# Shaping an antibody Fv against a phage head-tail connector protein

The starting design was an antibody Fv with no reliably predicted position on its target, a phage gp6-like head-tail connector protein. All structures and binding outcomes here were computed, and none was measured.

Target: MTDADILVILKVDLQLSTTALDDYLSALIASAKEYIATEGIVLSTSTGDAMLVEMYAAYLYRQRREKVVAMPRMLRWALNNRLFEQKVGD

Starting design: VH: QVKLQQSGAEFVKAGASVKLSCKTSGYNFLVLNLHWVKQSPGQGLEWIGEIGVFDEETNYNQKFKGKATLTVDKSSSTAYMHLNSLTSEDSAVYYCTSGHGILPSWGQGTTVTVSS VL: DIELTQSPLSLPVSLGDQASISCTSSQSLLDSYGYTALHWYLQKPGQSPKLLIYTVSDRASGVPDRFSGSGSGTDFTLKISRVEAADLGIYFCSQSLGDTYTFGGGTKLEIK

A model of the two together, with the target as the first chain:
């Protein structure tokens, strides 16, 4: 899946229909990939990894609006599981 | 990670105004949420306020409303804080920081000295 | 505003000692996701503050495990199991639950 595909899904997740935020959301997608990499995860172009990037980008969007400091538990679980799968598959 | 480079020390007379700058690099400026923190003599920390770069939306500590004004310049990736009507109580080190809830990235601080 | 009270204000130690710093909040810091918005910063001499612990007990990147945070509700503690010279400085707790972020008054960790 491409970043354009991730953007479409992210807008649906956030219930956004405007294009006015597309540059901002694209910057969040790029930031999400960087944060995921700091967890030690090497992202692929798979749908599973694209959904992980989307989940992280949605979290970044909501941090500002809801002052959420801690990562949602489902996102933390998904990151930990993905890193574990990567290490076992080596 | 985001790097925050603050402007140099300011030596100003009471009643004057000052504009402090915080130049960012290393991350997309649009996604940043910038804060300013005052450190008074005796090393207490006070949060002044925050600004979201994309929407330029501000949230101020009530104590600093009317004293501080936060702005950003997207073209130069720089955040600003304007302090007006300076008194000796405004003499402090001022930090810019970046984050949401937590403040993991801090500038080096700018010392403001207000003389009578 | 949510007030944070730190104790002690000064904590003299010998290198290798355990150190314990208290932070008390004027109200609960529990957010709507079940996390507590209480954080710790260390400011070493001549430096900017640096994030040490977030959400009570989570260590920031690069922070050694001899730093541990605990607490719930309104009462929180930072412990350092074996103080090193690099740990000296001023420790601040902070909260991010309120509309206005606030900091504790600081605890200076210094050599006896």
């Amino acid at each position: 899946m491409t970043d354009a595909d991730i953007l479409v899904i992210l807008k649906v997740d956030l219930q956004l229909s405007t294009t006015a935020l597309d540059d901002y959301l694209s910057a969040l997608i790029a930031s999400a990939k960087e944060y995921i990499a700091t967890e030690g995860i090497v992202l692929s172009t798979s749908t599973g990894d694209a959904m992980l990037v989307e989940m992280y980008a949605a979290y970044l969007y909501r941090q500002r609006r809801e002052k959420v400091v801690a990562m949602p538990r489902m996102l933390r679980w998904a990151l930990n599981n993905r890193l574990f799968e990567q290490k076992v598959g080596d | 990670q985001v790097k925050l480079q603050q402007s140099g020390a300011e030596f100003v007379k009471a009643g004057a105004s000052v504009k402090l700058s915080c130049k960012t690099s290393g991350y997309n400026f649009l996604v940043l949420n910038l804060h300013w923190v005052k450190q008074s003599p005796g090393q207490g920390l006070e949060w002044i306020g925050e600004i979201g770069v994309f929407d330029e939306e501000t949230n101020y500590n009530q104590k600093f409303k009317g004293k501080a004004t936060l702005t950003v310049d997207k073209s130069s990736s720089t955040a600003y804080m304007h302090l007006n009507s300076l008194t000796s109580e405004d003499s402090a080190v001022y930090y810019c920081t970046s984050g949401h809830g937590i403040l993991p990235s801090w500038g080096q601080g700018t010392t403001v000295t207000v003389s009578s | 505003d949510i007030e944070l009270t730190q104790s002690p204000l000064s904590l003299p130690v010998s290198l290798g000692d355990q150190a314990s710093i208290s932070c008390t909040s004027s109200q609960s810091l529990l957010d709507s996701y079940g996390y507590t918005a209480l954080h710790w910063y260390l400011q070493k001499p001549g430096q900017s503050p640096k994030l040490l612990i977030y959400t009570v007990s989570d260590r920031a990147s690069g922070v050694p495990d001899r730093f541990s945070g605990s607490g719930s509700g309104t009462d929180f503690t930072l412990k350092i199991s074996r103080v090193e010279a690099a740990d000296l400085g001023i420790y601040f707790c902070s909260q991010s639950l309120g509309d206005t972020y606030t900091f504790g008054g600081g605890t200076k960790l210094e050599i006896k």

HC and LC mark the binder's heavy and light chains, each numbered sequentially. Every round modified the working design, the best so far, and was judged against it.

## The CDR-H1, CDR-H2 and CDR-L1 loops

Round 1 put leucine in place of HC Phe54 and methionine in place of LC Tyr35. Predicted affinity fell. Neither version had a dependable pose, so contacts could not explain the loss.

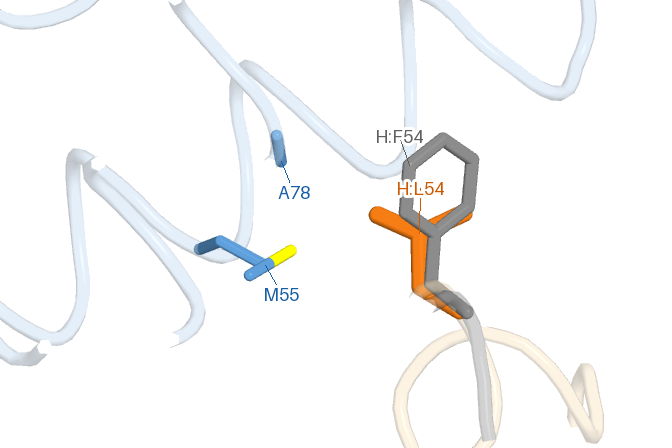
Leucine (new, orange) in place of HC Phe54 (old, gray), with target Met55 and Ala78 in blue and the old binder overlaid on the new pose. Dashes in these pictures mark polar contacts in a single prediction; only those that persist from model to model count as bonds in the text.

Round 2 tried tyrosine in place of HC Phe54, and predicted binding was essentially unchanged. The added hydroxyl left the pose uncertain, and phenylalanine stayed.

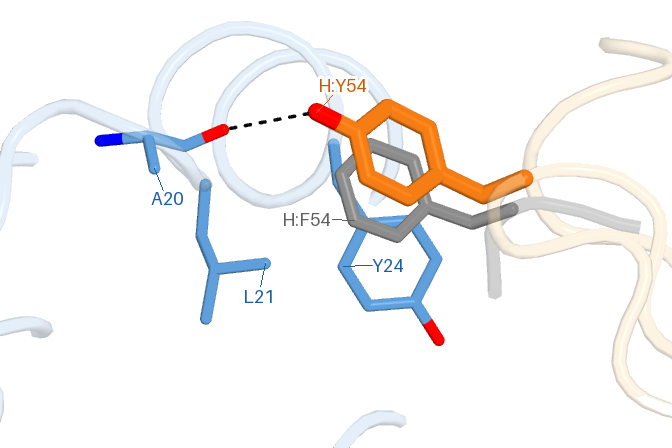
Tyrosine in place of HC Phe54, with target Ala20, Leu21 and Tyr24.

In round 3, isoleucine in place of HC Asn33 had a negative predicted effect. A polar amide became a branched hydrocarbon, but without a settled pose the cause remained unclear.

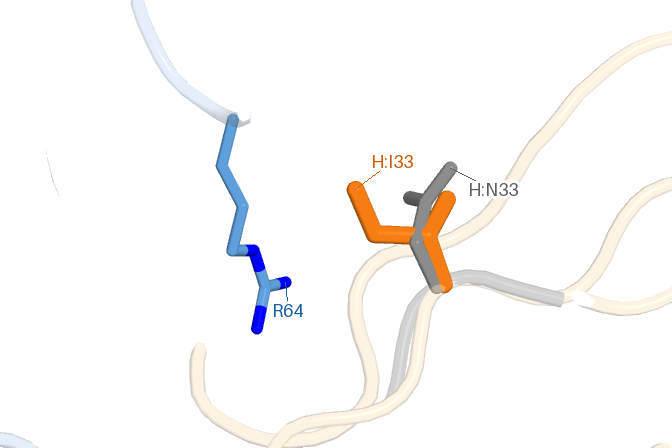
Isoleucine in place of HC Asn33, with target Arg64.

Round 4 put threonine in place of LC Tyr35, for a predicted gain. The Fv now had a defined position, with the threonine against target Ala70. The smaller side chain may have let CDR-L1 approach where a ring could not. This became the working design.

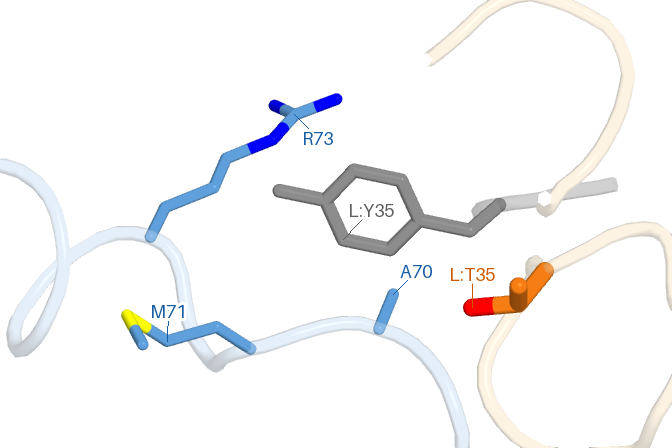
Threonine in place of LC Tyr35, with target Ala70, Met71 and Arg73.

## The light chain along the target loop

Round 5 combined phenylalanine in place of LC Thr35 with glutamate in place of LC Gly98. Predicted affinity fell sharply, and the pose became uncertain. The threonine had rested on target Ala70, while the glycine had made a backbone hydrogen bond to target Lys67. Restoring a ring or losing glycine's flexibility could each have been responsible.

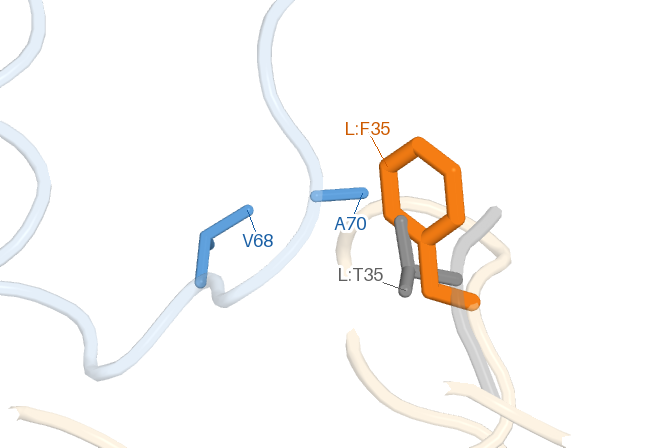
Phenylalanine in place of LC Thr35, with target Val68 and Ala70.

In round 6, leucine in place of LC Tyr33 and arginine in place of LC His39 brought a large predicted loss, leaving no clear pose. The tyrosine had hydrogen-bonded to target Glu66 and lain against Val68, while the histidine had only grazed target Val69. Leucine's side chain could not supply that bond, and a long, charged arginine may have fitted poorly.

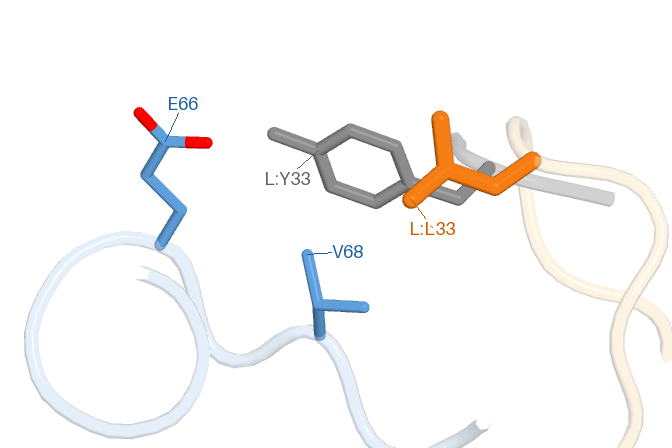
Leucine in place of LC Tyr33, with target Glu66 and Val68.

Round 7 tested tryptophan in place of LC Thr35, which made the Fv less likely to bind, by the model. The defined pose, with its contact to target Ala70, was lost. This single replacement supported the inference that the position had little room for bulk, and threonine was retained.

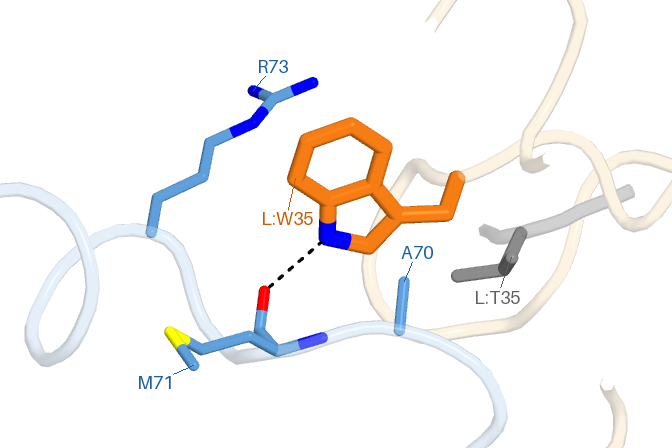
Tryptophan in place of LC Thr35, with target Ala70, Met71 and Arg73.

## The target's helical face and its surroundings

Round 8 returned to tyrosine in place of HC Phe54, with a neutral predicted effect. The ring still lay against target Leu21 and Tyr24, and it added a hydrogen bond to the Ala20 backbone. Target Arg64 gained hydrogen bonds to HC Val31 and HC His100 but lost its salt bridge to HC Asp55. These changes may have cancelled out, and the replacement was not kept.

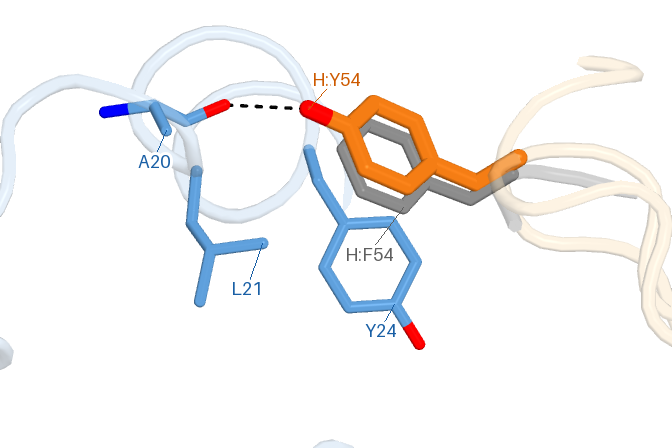
Tyrosine in place of HC Phe54, beside target Ala20, Leu21 and Tyr24.

In round 9, tryptophan in place of HC Asn28 was predicted to destabilize the complex greatly. Asparagine had merely brushed target Ala27, yet the variant had no reliable pose. The large indole may have crowded the helix or distorted CDR-H1.

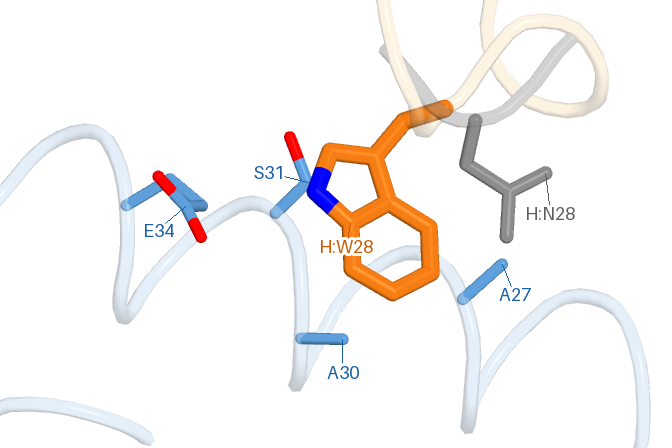
Tryptophan in place of HC Asn28, with target Ala27, Ala30, Ser31 and Glu34.

Round 10 put isoleucine in place of HC Val31 and leucine in place of LC Ala37. Predicted affinity rose sharply. Isoleucine kept valine's contacts with target Ala27 and Leu28, reached Tyr24 and made a backbone hydrogen bond to Arg64. Leucine met target Val69, where alanine had made no lasting contact.

Slightly longer hydrocarbons plausibly filled gaps against these nonpolar surfaces, outweighing the loss of the salt bridge between HC Asp55 and target Arg64. Neither replacement could be credited alone, and both were carried forward.

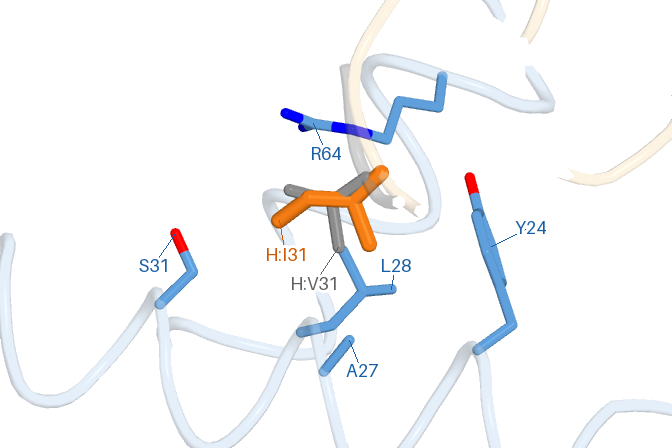
Isoleucine in place of HC Val31, with target Tyr24, Ala27, Leu28, Ser31 and Arg64.

In round 11, asparagine in place of HC Tyr27 had a positive predicted effect and was kept. The contacts explained this poorly. Tyrosine had hydrogen-bonded to target Ser31 and Tyr35 and leaned on the latter, whereas asparagine had no persistent partner. HC Leu30 and HC Ile31 also lost contacts. However, the salt bridge from HC Asp55 to target Arg64 returned, perhaps because removing the ring let the heavy chain resettle.

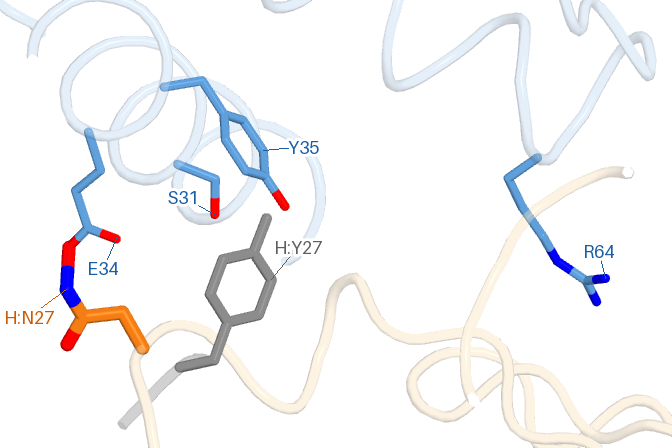
Asparagine in place of HC Tyr27, with target Ser31, Glu34, Tyr35 and Arg64.

Round 12 paired tyrosine in place of HC Phe54 with isoleucine in place of LC Thr55. Together they were predicted to stabilize the complex, and both entered the working design. Tyrosine again added a hydrogen bond to the target's Ala20 backbone while covering Leu21 and Tyr24. Isoleucine lightly touched target Val69 and Ala70, where threonine had reached only Val69. Since this tyrosine had twice been neutral alone, the gain may have depended on the isoleucine or on the intervening replacements.

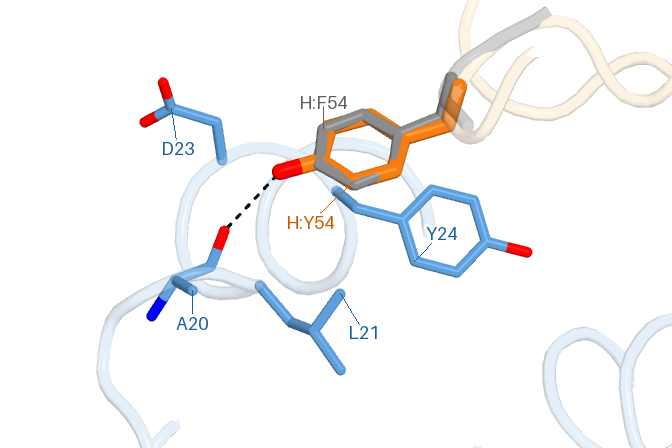
Tyrosine in place of HC Phe54, with target Ala20, Leu21, Asp23 and Tyr24.

## The rim of the interface

Round 13 tried phenylalanine in place of LC Leu97, giving a predicted loss. Leucine had made no consistent contact, and the ring only skimmed target Lys67. Among several shifts elsewhere, HC Glu57 lost its salt bridge to target Arg64, which may have cost more than the new contacts supplied.

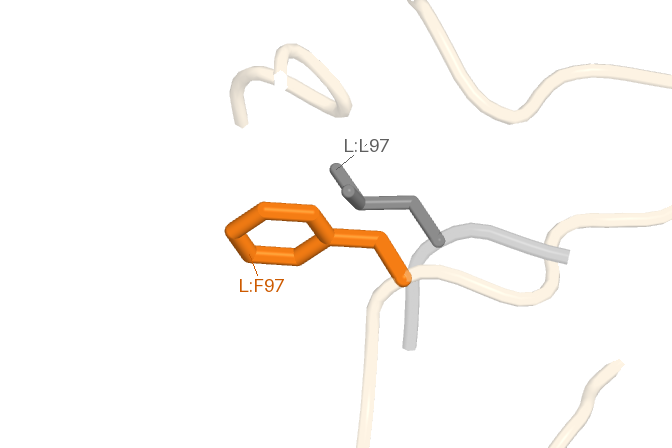
Phenylalanine in place of LC Leu97, with no target residue near enough to show.

With isoleucine in place of HC Leu30 and tyrosine in place of LC Ile55, the round 14 variant was far less likely to bind, by the model. Its pose was unresolved. The original contacts had been slight, HC Leu30 with target Tyr24 and Ala27, and LC Ile55 with target Val69 and Ala70. Branching near the backbone or added aromatic bulk may have disturbed the fit.

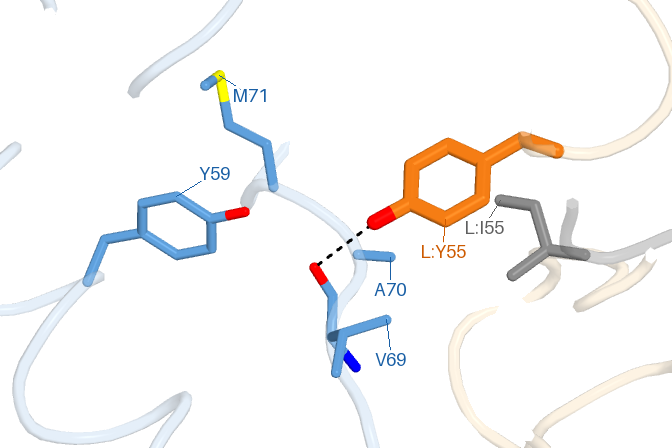
Tyrosine in place of LC Ile55, with target Tyr59, Val69, Ala70 and Met71.

## Around target Arg64 and Glu66

Round 15 put leucine in place of HC Ile31 and isoleucine in place of LC Tyr33. The predicted effect was strongly negative. Leucine kept target Ala27 and Leu28 but traded Ser31 and Tyr35 for Tyr24 and a backbone hydrogen bond to Arg64. Isoleucine still touched target Val68 but lacked tyrosine's bond to the Glu66 backbone. HC Asp55 and HC Glu57 both lost their salt bridges to target Arg64, suggesting a wider disruption.

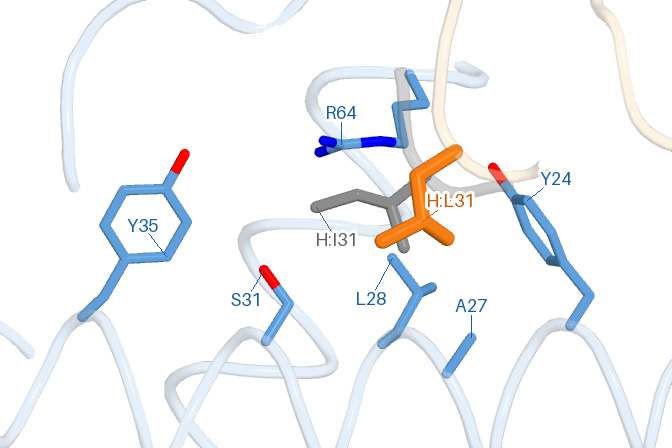
Leucine in place of HC Ile31, with target Tyr24, Ala27, Leu28, Ser31, Tyr35 and Arg64.

Round 16 introduced phenylalanine in place of HC His100 and glutamine in place of LC Leu37, and predicted affinity fell steeply. Histidine had contacted target Gln63 and Arg64, but phenylalanine reached only Arg64. Glutamine exchanged leucine's nonpolar contact with target Val69 for a hydrogen bond to the Lys67 backbone. HC Asp55 also lost its salt bridges to target Arg64 and Arg65, and the new contacts apparently did not compensate.

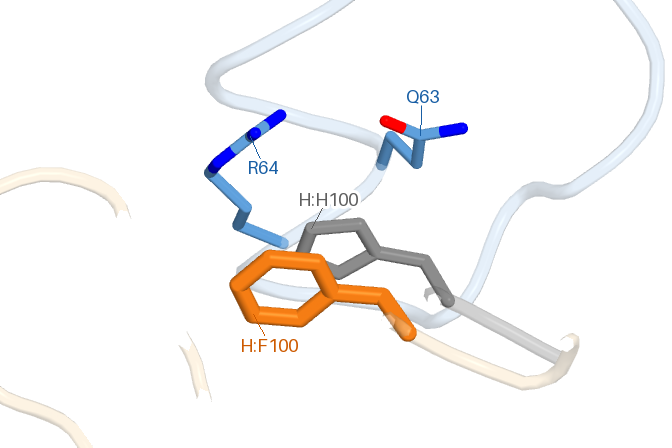
Phenylalanine in place of HC His100, with target Gln63 and Arg64.

In round 17, leucine in place of HC His100 and methionine in place of LC Tyr33 produced a large predicted loss. Leucine still met target Gln63 and Arg64, and methionine still met Val68. The hydrogen bond to the target's Glu66 backbone disappeared, as did one that HC Asn27 made to target Tyr35 in the working design. Packing alone seemed insufficient.

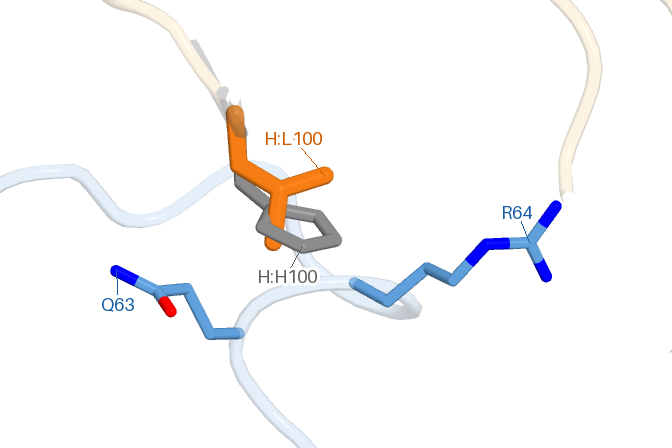
Leucine in place of HC His100, with target Gln63 and Arg64.

Round 18 put methionine in place of HC Tyr54 and lysine in place of LC Tyr33, a pair predicted to destabilize the complex severely. These flexible side chains preserved contact with target Leu21, Tyr24 and Val68 but lost the hydrogen bonds to the Ala20 and Glu66 backbones. Lysine formed no salt bridge with target Glu66, and HC Glu57 lost its bridge to target Arg64. Either replacement could have driven the result.

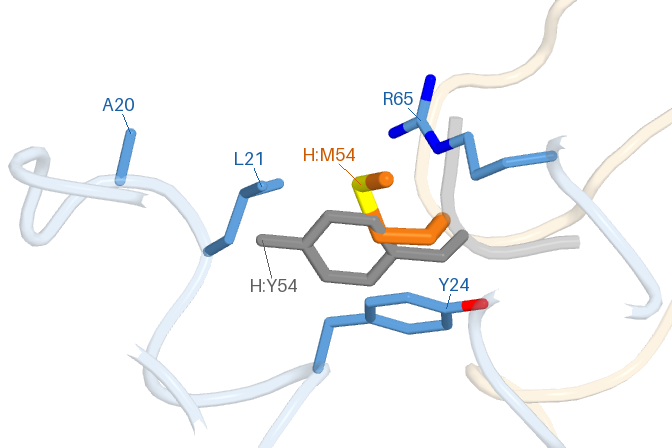
Methionine in place of HC Tyr54, with target Ala20, Leu21, Tyr24 and Arg65.

## The whole interface

The working design from round 12 was the best overall, with a confidently modelled interface and a large predicted gain over the start. Its replacements were HC Asn27, Ile31 and Tyr54, and LC Thr35, Leu37 and Ile55.

Final design: VH: QVKLQQSGAEFVKAGASVKLSCKTSGNNFLILNLHWVKQSPGQGLEWIGEIGVYDEETNYNQKFKGKATLTVDKSSSTAYMHLNSLTSEDSAVYYCTSGHGILPSWGQGTTVTVSS VL: DIELTQSPLSLPVSLGDQASISCTSSQSLLDSYGTTLLHWYLQKPGQSPKLLIYIVSDRASGVPDRFSGSGSGTDFTLKISRVEAADLGIYFCSQSLGDTYTFGGGTKLEIK

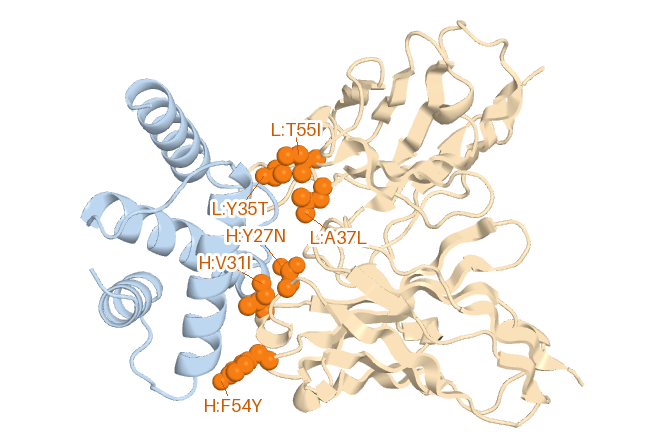
The final complex, with the target pale blue, the binder pale orange and side chains differing from the start as orange spheres.

On the target's helical face, the predictions favored an aromatic ring at HC 54 against Leu21 and Tyr24, and a branched hydrocarbon at HC 31 against Ala27, Leu28, Ser31 and Tyr35. A small amide at HC 27 was preferred to tyrosine. Acidic HC Asp55 and Glu57 matched the target's basic Arg64 and Arg65 patch, with HC His100 against target Gln63 and Arg64.

Along the target loop, they favored tyrosine at LC 33, which both covered Val68 and bonded to the Glu66 backbone, nonpolar leucine at LC 37 against Val69, and a small side chain at LC 35.

They argued against large rings at LC 35, HC 28 and LC 97. More tentatively, because these changes came in pairs, they also disfavored a ring at LC 55 and replacing LC Tyr33 or HC His100.